Target, a type VII secretion effector from Enterococcus (possibly a single domain of it): MGKVDINYGQARSEISHIENQINSSLSSAKSAVSQLSSLLNESEGAFVSEIKQQFKAEEQIIIASEGFFREMCQALLSAVDTYEEQDRNISNSMDKAIS

Starting binder, a 93-residue minibinder: MSEKDIPEIETILEIITVEVIDALKEIEEIIDKMLEFLEALSKLPDGSKDKKKIEKKIIKYFKKLKKADEKLEKNIDKAVELFKKLMEKLRDD

The two are predicted to dock like this:
Amino acid sequence: MGKVDINYGQARSEISHIENQINSSLSSAKSAVSQLSSLLNESEGAFVSEIKQQFKAEEQIIIASEGFFREMCQALLSAVDTYEEQDRNISNSMDKAIS
Amino acid sequence: MSEKDIPEIETILEIITVEVIDALKEIEEIIDKMLEFLEALSKLPDGSKDKKKIEKKIIKYFKKLKKADEKLEKNIDKAVELFKKLMEKLRDD
């Protein structure tokens, strides 16, 4: 064919690379959250107690994001596999018609 | 002309690398500043002007953190919407 072929291997590599980038960013943010939470837990006073209460949601945001991006990256890899399989099926149908 | 790439996947990856990762980096930087302010706060006398000044900074940065959280959630919602469209296209053919 004279068409520009999709490089499915390159697409998988890009998705895997970005999964590593997002996991690294999430791990760094999670570590910063853990450090601040530890400092707040070791500290006393009315001001610190107020900040600690408001900060509780931050860890949950990071944890929810971790789960979501893991599942999304897996689904994106599955989507690439589906596109490749569809291309393979079209090519096989053309070969059978010619033979 | 050439067949197109998989545009929904490319758009989702761009949102992740440009918007989501930037929001996470901003969140981390804000938290690192709050750590610095809390450490400085622990060294100041109760009731001093300097202690109250740092407390106001911590509150200001916590407001910045909430805005960065909203940016993260908004861009996650965009990625989810595009992902739903991709899955509908793959189911249709």

The site is a long, largely hydrophobic stretch of the target's helices, running from Phe47 and Leu39 at one end, past Phe55 and Phe69, to Leu76 and Tyr83 at the other. The binder lays two helices along it. Every structure and outcome here is computed, with no affinity measurement behind it.

The first variant combines Glu3→Leu, Glu55→Val, Ile58→Leu and Leu86→Gly. Glu3 only grazes the target, Glu55 and Ile58 rest on target Phe47, Ile58 also meets target Ile51, and Leu86 lies against target Tyr83. Introduced together, they are a major setback for predicted binding, and no reliable pose emerges. Valine and glycine are weaker helix formers, so the second helix may suffer, though no one replacement can be blamed.

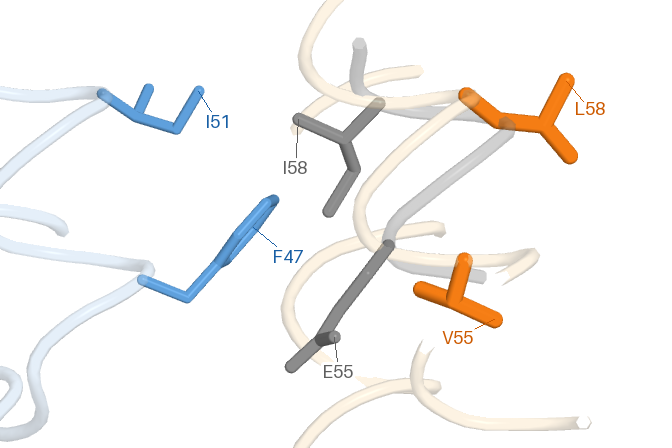
Ile58→Leu and Glu55→Val, laid onto the earlier pose by target Phe47 and Ile51, with old side chains gray, new ones orange and target residues blue. Dashes in these pictures mark polar contacts in a single prediction; the text follows the consensus of the predictions, so the two can differ.

Next come Glu3→Gln, Leu13→Phe, Ile21→Phe and Leu90→Phe. The last three sit against target Ile15 and Ile18, Gln21 and Ile22, and Ala79, Thr82 and Tyr83, respectively. Modified this way, the binder falls in predicted affinity. Phe13 and Phe21 reach additional partners, but binder Ile6 and Leu86 leave target Tyr83, suggesting that the rings prop the surfaces apart.

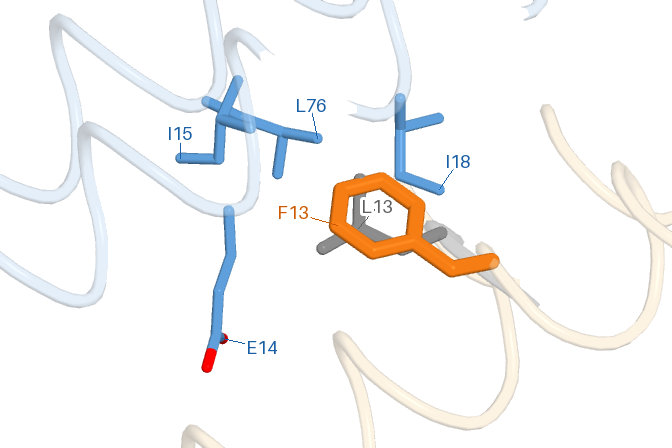
Leu13→Phe beside target Ile15, Ile18 and Leu76.

Another variant carries Glu8→Phe, Ile16→Gly, Leu24→His and Leu35→Asn. Glu8 is peripheral, while Ile16 contacts target Ile18, Ile22 and Phe69, Leu24 target Ser25 and Leu26, and Leu35 target Gln35, Leu36 and Leu39. The computed effect on binding is strongly negative. His24 hydrogen-bonds to target Ser25 and Ser65, and Asn35 to the target backbone, but Gly16 holds nothing. The new bonds probably cannot repay the loss of three hydrophobic side chains.

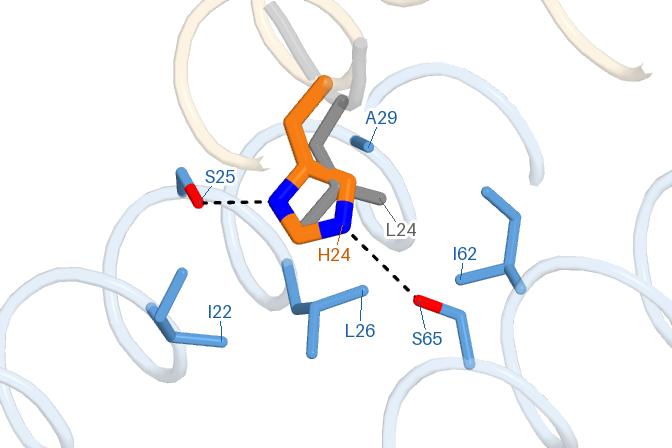
Leu24→His among target Ser25, Leu26 and Ser65.

Glu55→Pro alone alters a second-helix residue lying on target Phe47. It is a severe setback for predicted binding, leaving no dependable pose. Proline cannot donate a backbone hydrogen bond and likely disrupts the helix.

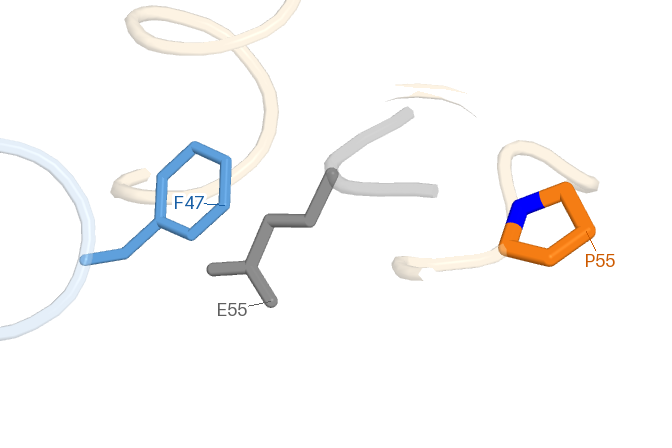
Glu55→Pro, laid onto the earlier pose beside target Phe47.

Glu55→Asp shortens the same side chain by one carbon, and predicted affinity falls sharply. Asp55 still touches target Phe47, but binder Ile31 and Met34 lose target Leu36. Aspartate is a poorer helix former and brings its charge closer to the backbone, which may unsettle this end of the binder.

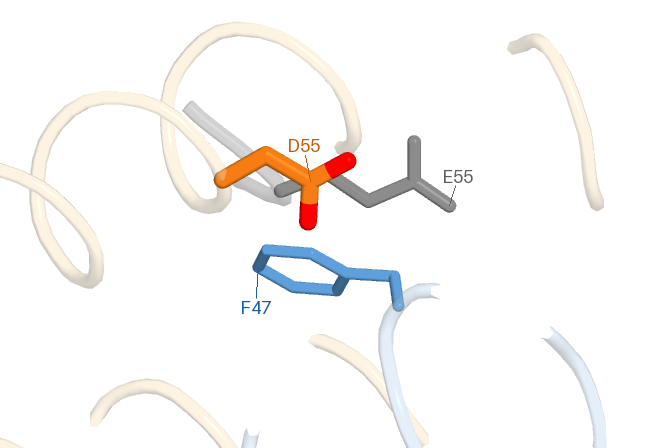
Glu55→Asp against target Phe47.

Glu3→Trp and Asp93→Glu, at the barely engaged termini, come with Leu24→Asn and Ile58→Asn, whose original side chains meet target Ser25 and Leu26, and Phe47 and Ile51. The effect on modelled binding is heavily negative, and the binder cannot be placed with confidence. Polar amides at two hydrophobic contacts are the likeliest cause.

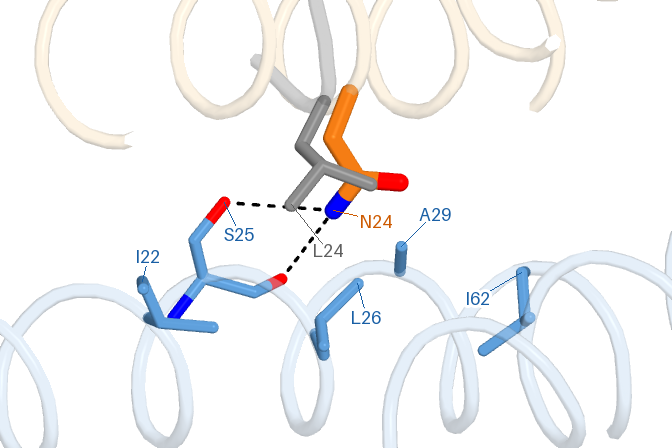
Leu24→Asn near target Ser25 and Leu26.

Asp69→Asn removes a charge that sits by target Ile61 and close to the like charge of target Glu58; Ile76→Leu alters a contact with target Phe68 and Phe69. The pair is a neutral change for predicted binding. Asn69 hydrogen-bonds to target Glu58, while Leu76 trades target Phe69 for Ser65, so gain and loss may cancel. The working design is still the starting one.

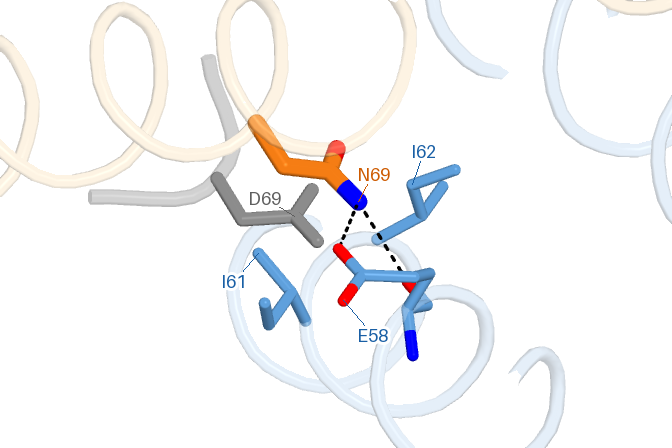
Asp69→Asn beside target Glu58 and Ile61.

The next set is Glu39→Asp, Glu55→Lys, Ile76→Ala and Phe83→Val. Glu39 brushes target Leu39, Glu55 and Ile76 lie on their target phenylalanines, and Phe83 covers target Ala75 and Leu76. Predicted affinity falls. Lys55 and Ala76 keep their partners, whereas Val83 reaches only target Met72. Less buried surface along the second helix could contribute.

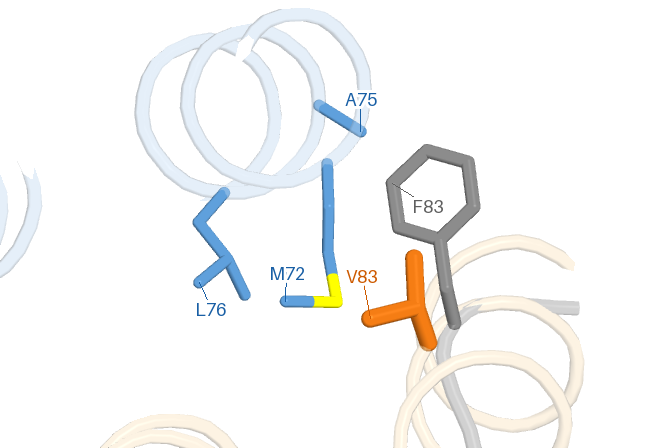
Phe83→Val near target Met72, Ala75 and Leu76.

Glu8→Ile, Ile21→Leu, Phe62→Asn and Leu86→Tyr follow. Glu8 skims target Tyr83 and Leu86 rests on it, Ile21 meets target Gln21 and Ile22, and Phe62 lies on target Gln54 and Phe55. The computed effect is negative. Leu21 keeps its partners, but Asn62 exchanges target Phe55 for Ile51, and Tyr86 finds no stable contact. I suspect the latter two.

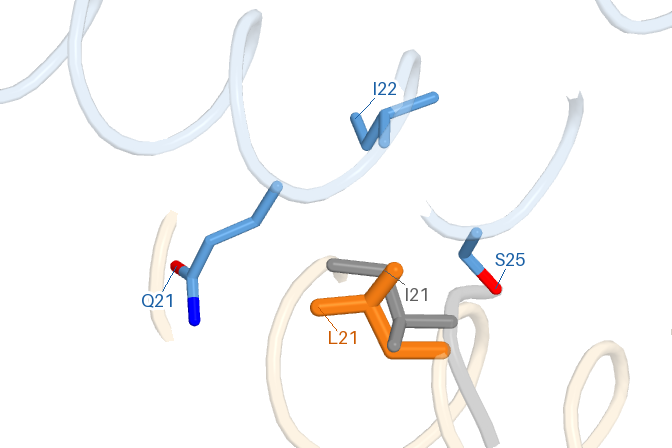
Ile21→Leu beside target Gln21 and Ile22.

Leu72→Tyr changes a residue that hardly reaches target Ile61 and Ser65. Introduced into this binder, it is an improvement for predicted binding and enters the working design. Tyr72 settles against target Ile61 and hydrogen-bonds to target Ser65. The longer side chain apparently spans a gap and brings a polar tip to a polar partner.

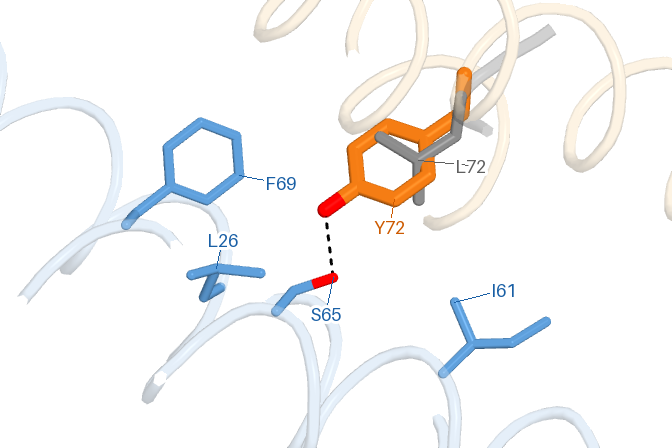
Leu72→Tyr with target Ile61, Ser65 and Phe69.

With Glu28→Met, at a residue lying on target Ser28 and Ala29, the binder's predicted affinity falls. Met28 touches the same two residues, so the contacts offer no explanation.

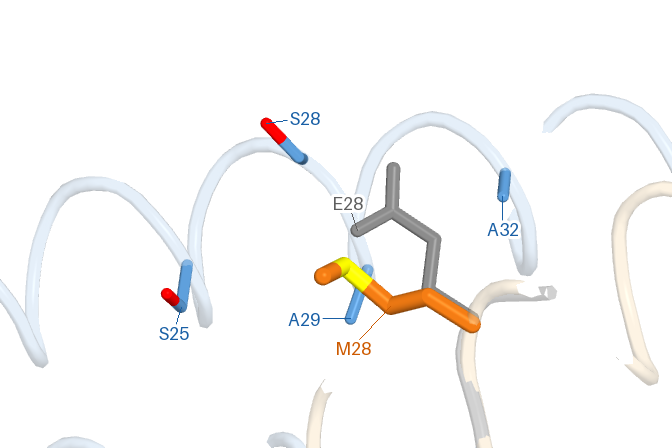
Glu28→Met over target Ser28 and Ala29.

Ile21→Val and Phe62→Leu trim the side chains facing target Gln21 and Ile22, and Gln54 and Phe55. Their effect on modelled binding is negative. Val21 keeps its partners, Leu62 swaps target Phe55 for Glu50, and binder Ile31 and Met34 lose target Leu36. The smaller residues may fill the interface less well.

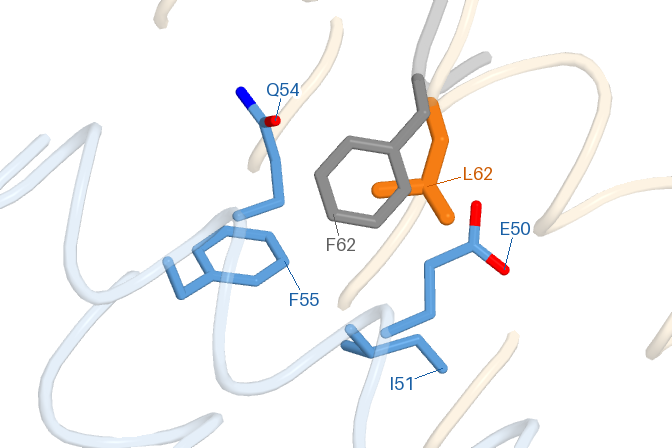
Phe62→Leu among target Glu50, Gln54 and Phe55.

Ile31→Tyr enlarges a residue surrounded by target Ala32, Val33, Leu36, Phe55 and Glu58, and Lys89→Val alters one skirting target Tyr83. Together they are neutral for predicted binding and are not kept. Tyr31 retains its neighbors, adds target Ala29 and hydrogen-bonds to target Glu58, but contacts lost by binder Leu38 and Asp69 may offset this.

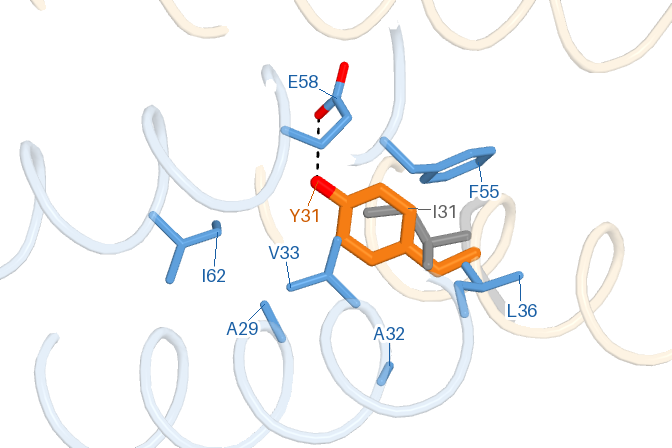
Ile31→Tyr among target Ala32, Leu36, Phe55 and Glu58.

Leu35→Ile and Val80→Ile modify the contacts with target Gln35 and Leu36, and with target Phe68. Predicted affinity rises, and both join the working design. Their partners are unchanged, though binder Tyr72 now also leans on target Ser65. A snugger fit is plausible, but neither replacement can be credited separately.

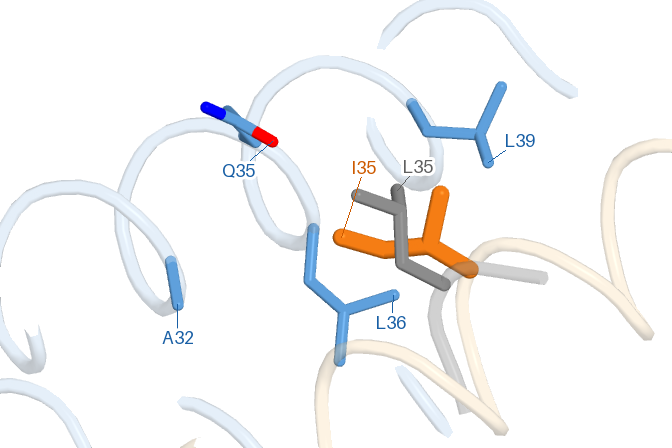
Leu35→Ile beside target Gln35 and Leu36.

Tyr72→Val replaces the ring that lies on target Ile61 and hydrogen-bonds to target Ser65. The computed effect is negative. Val72 loses both interactions and only skims the serine. Like the original leucine, it seems too short, and it has no hydroxyl.

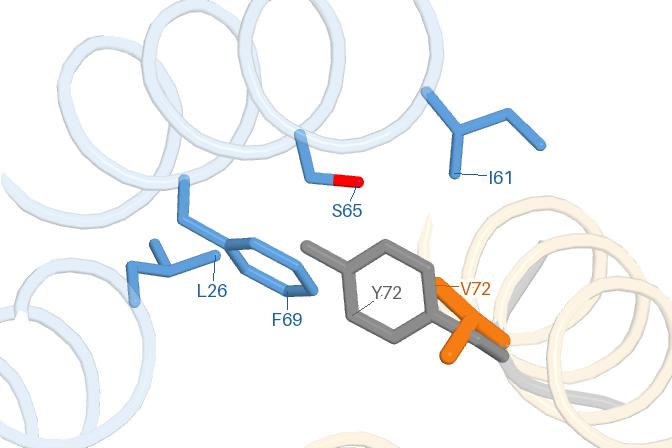
Tyr72→Val near target Ile61 and Ser65.

Asp5→Phe and Asp93→Asn, both at the fringe, accompany Thr17→Ala, facing target Ile18, and Phe83→Lys, facing target Ala75 and Leu76. The set is an improvement for predicted binding, and all four enter the working design. Lys83 lies along target Met72 and Ala75, binder Leu13 gains target Leu76, and binder Met87 gains target Ala75, while the other three new residues make little contact. Repacking may help, as may a less negative binder facing an acidic target.

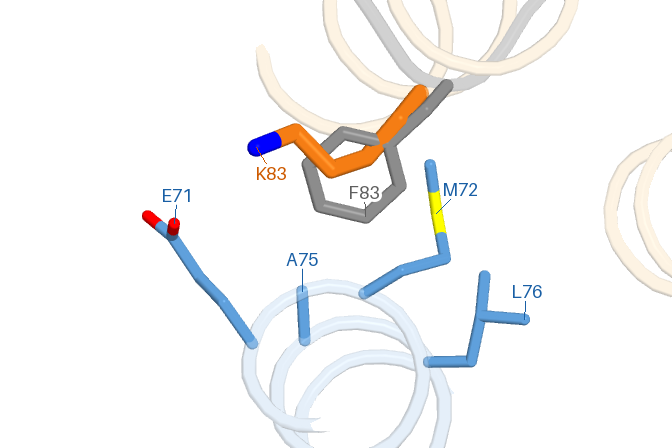
Phe83→Lys among target Glu71, Met72, Ala75 and Leu76.

Glu39→Lys and Phe62→Trp alter residues on target Leu39, and on target Gln54 and Phe55. Predicted affinity holds steady, and neither is retained. Lys39 keeps its partner, and Trp62 exchanges target Phe55 for Ile51. Asparagine and leucine lost target Phe55 too, in variants that did worse, so aromatic bulk may matter more than that particular contact.

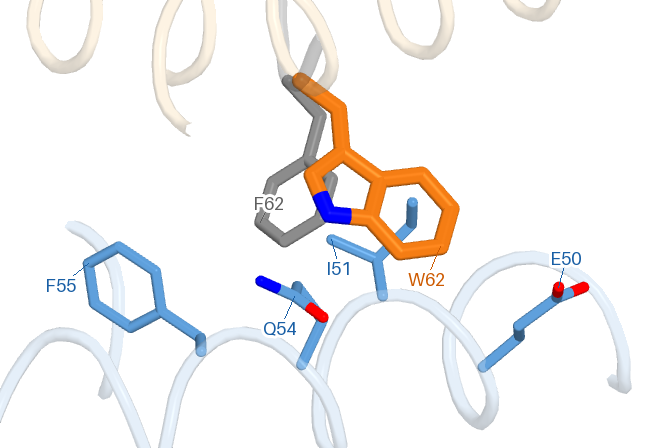
Phe62→Trp among target Ile51, Gln54 and Phe55.

Ile21→Leu returns, facing target Gln21 and Ile22, now with Leu41→Phe, facing target Phe47. The modelled effect is neutral, and the working design stands. Leu21 keeps its partners and Phe41 adds target Val48, while binder Leu38 loses target Leu36. Both positions seem to tolerate these hydrophobic alternatives.

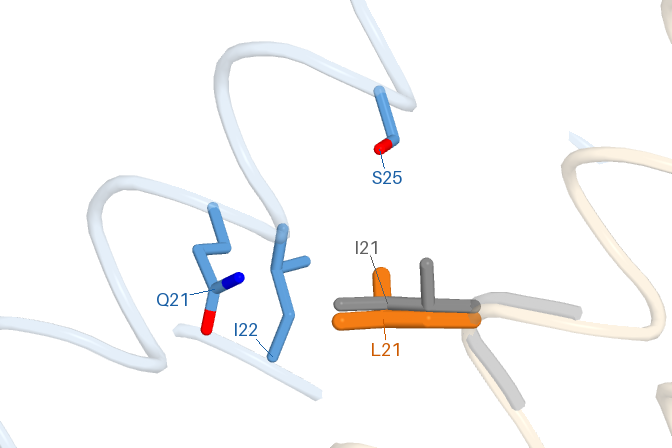
Ile21→Leu with target Gln21, Ile22 and Ser25.

Ile35→His, Leu65→Tyr, Glu73→Gly and Ile76→Trp replace residues touching, in turn, target Gln35 and Leu36, Phe55 and Glu58, Ile61, and Phe68 and Phe69. They are a setback for predicted binding. His35 adds target Leu39, Tyr65 hydrogen-bonds to the backbone of target Glu58, and Trp76 keeps its partners, but binder Gly73 and Asp69 both lose target Ile61. A mid-helix glycine or crowding by the rings could be responsible.

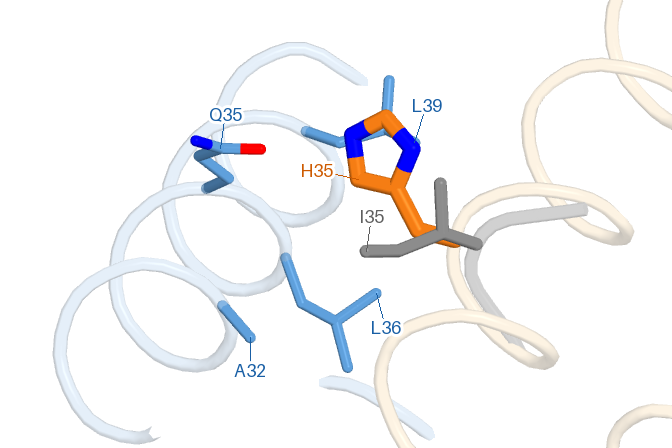
Ile35→His beside target Gln35, Leu36 and Leu39.

The best design overall carries Asp5→Phe, Thr17→Ala, Leu35→Ile, Leu72→Tyr, Val80→Ile, Phe83→Lys and Asp93→Asn. It is predicted to bind far better than the start, with a confidently modelled interface.

Its sequence: MSEKFIPEIETILEIIAVEVIDALKEIEEIIDKMIEFLEALSKLPDGSKDKKKIEKKIIKYFKKLKKADEKYEKNIDKAIELKKKLMEKLRDN

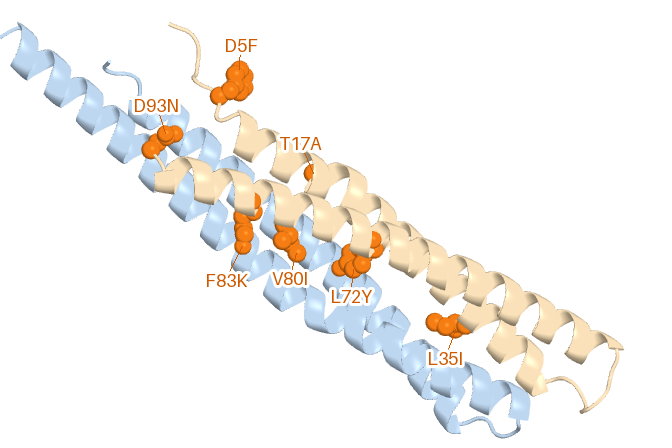
The whole final complex, target pale blue and binder pale orange, with side chains that differ from the start as orange spheres.

For this target, the predictions favor two intact helices with a continuous hydrophobic face. On the binder's first helix, that means aliphatic residues at 13, 16, 21, 24, 31, 35 and 38, following the target from Ile15 to Leu40. On the second, they favor Ile58 on target Phe47, an aromatic at 62 by target Gln54, isoleucines at 76 and 80 on target Phe68, and leucines at 86 and 90 on target Tyr83, although most of this evidence comes from combined replacements. Single replacements give the firmest preferences: tyrosine at binder position 72, reaching target Ile61 and Ser65, and glutamate at 55 and 28. Lysine is accommodated at 83. The things to avoid appear to be proline or glycine within the helices, aspartate at 55, small or polar residues at hydrophobic contacts, and several large rings added at once, since extra contacts and hydrogen bonds do not by themselves bring better predicted binding.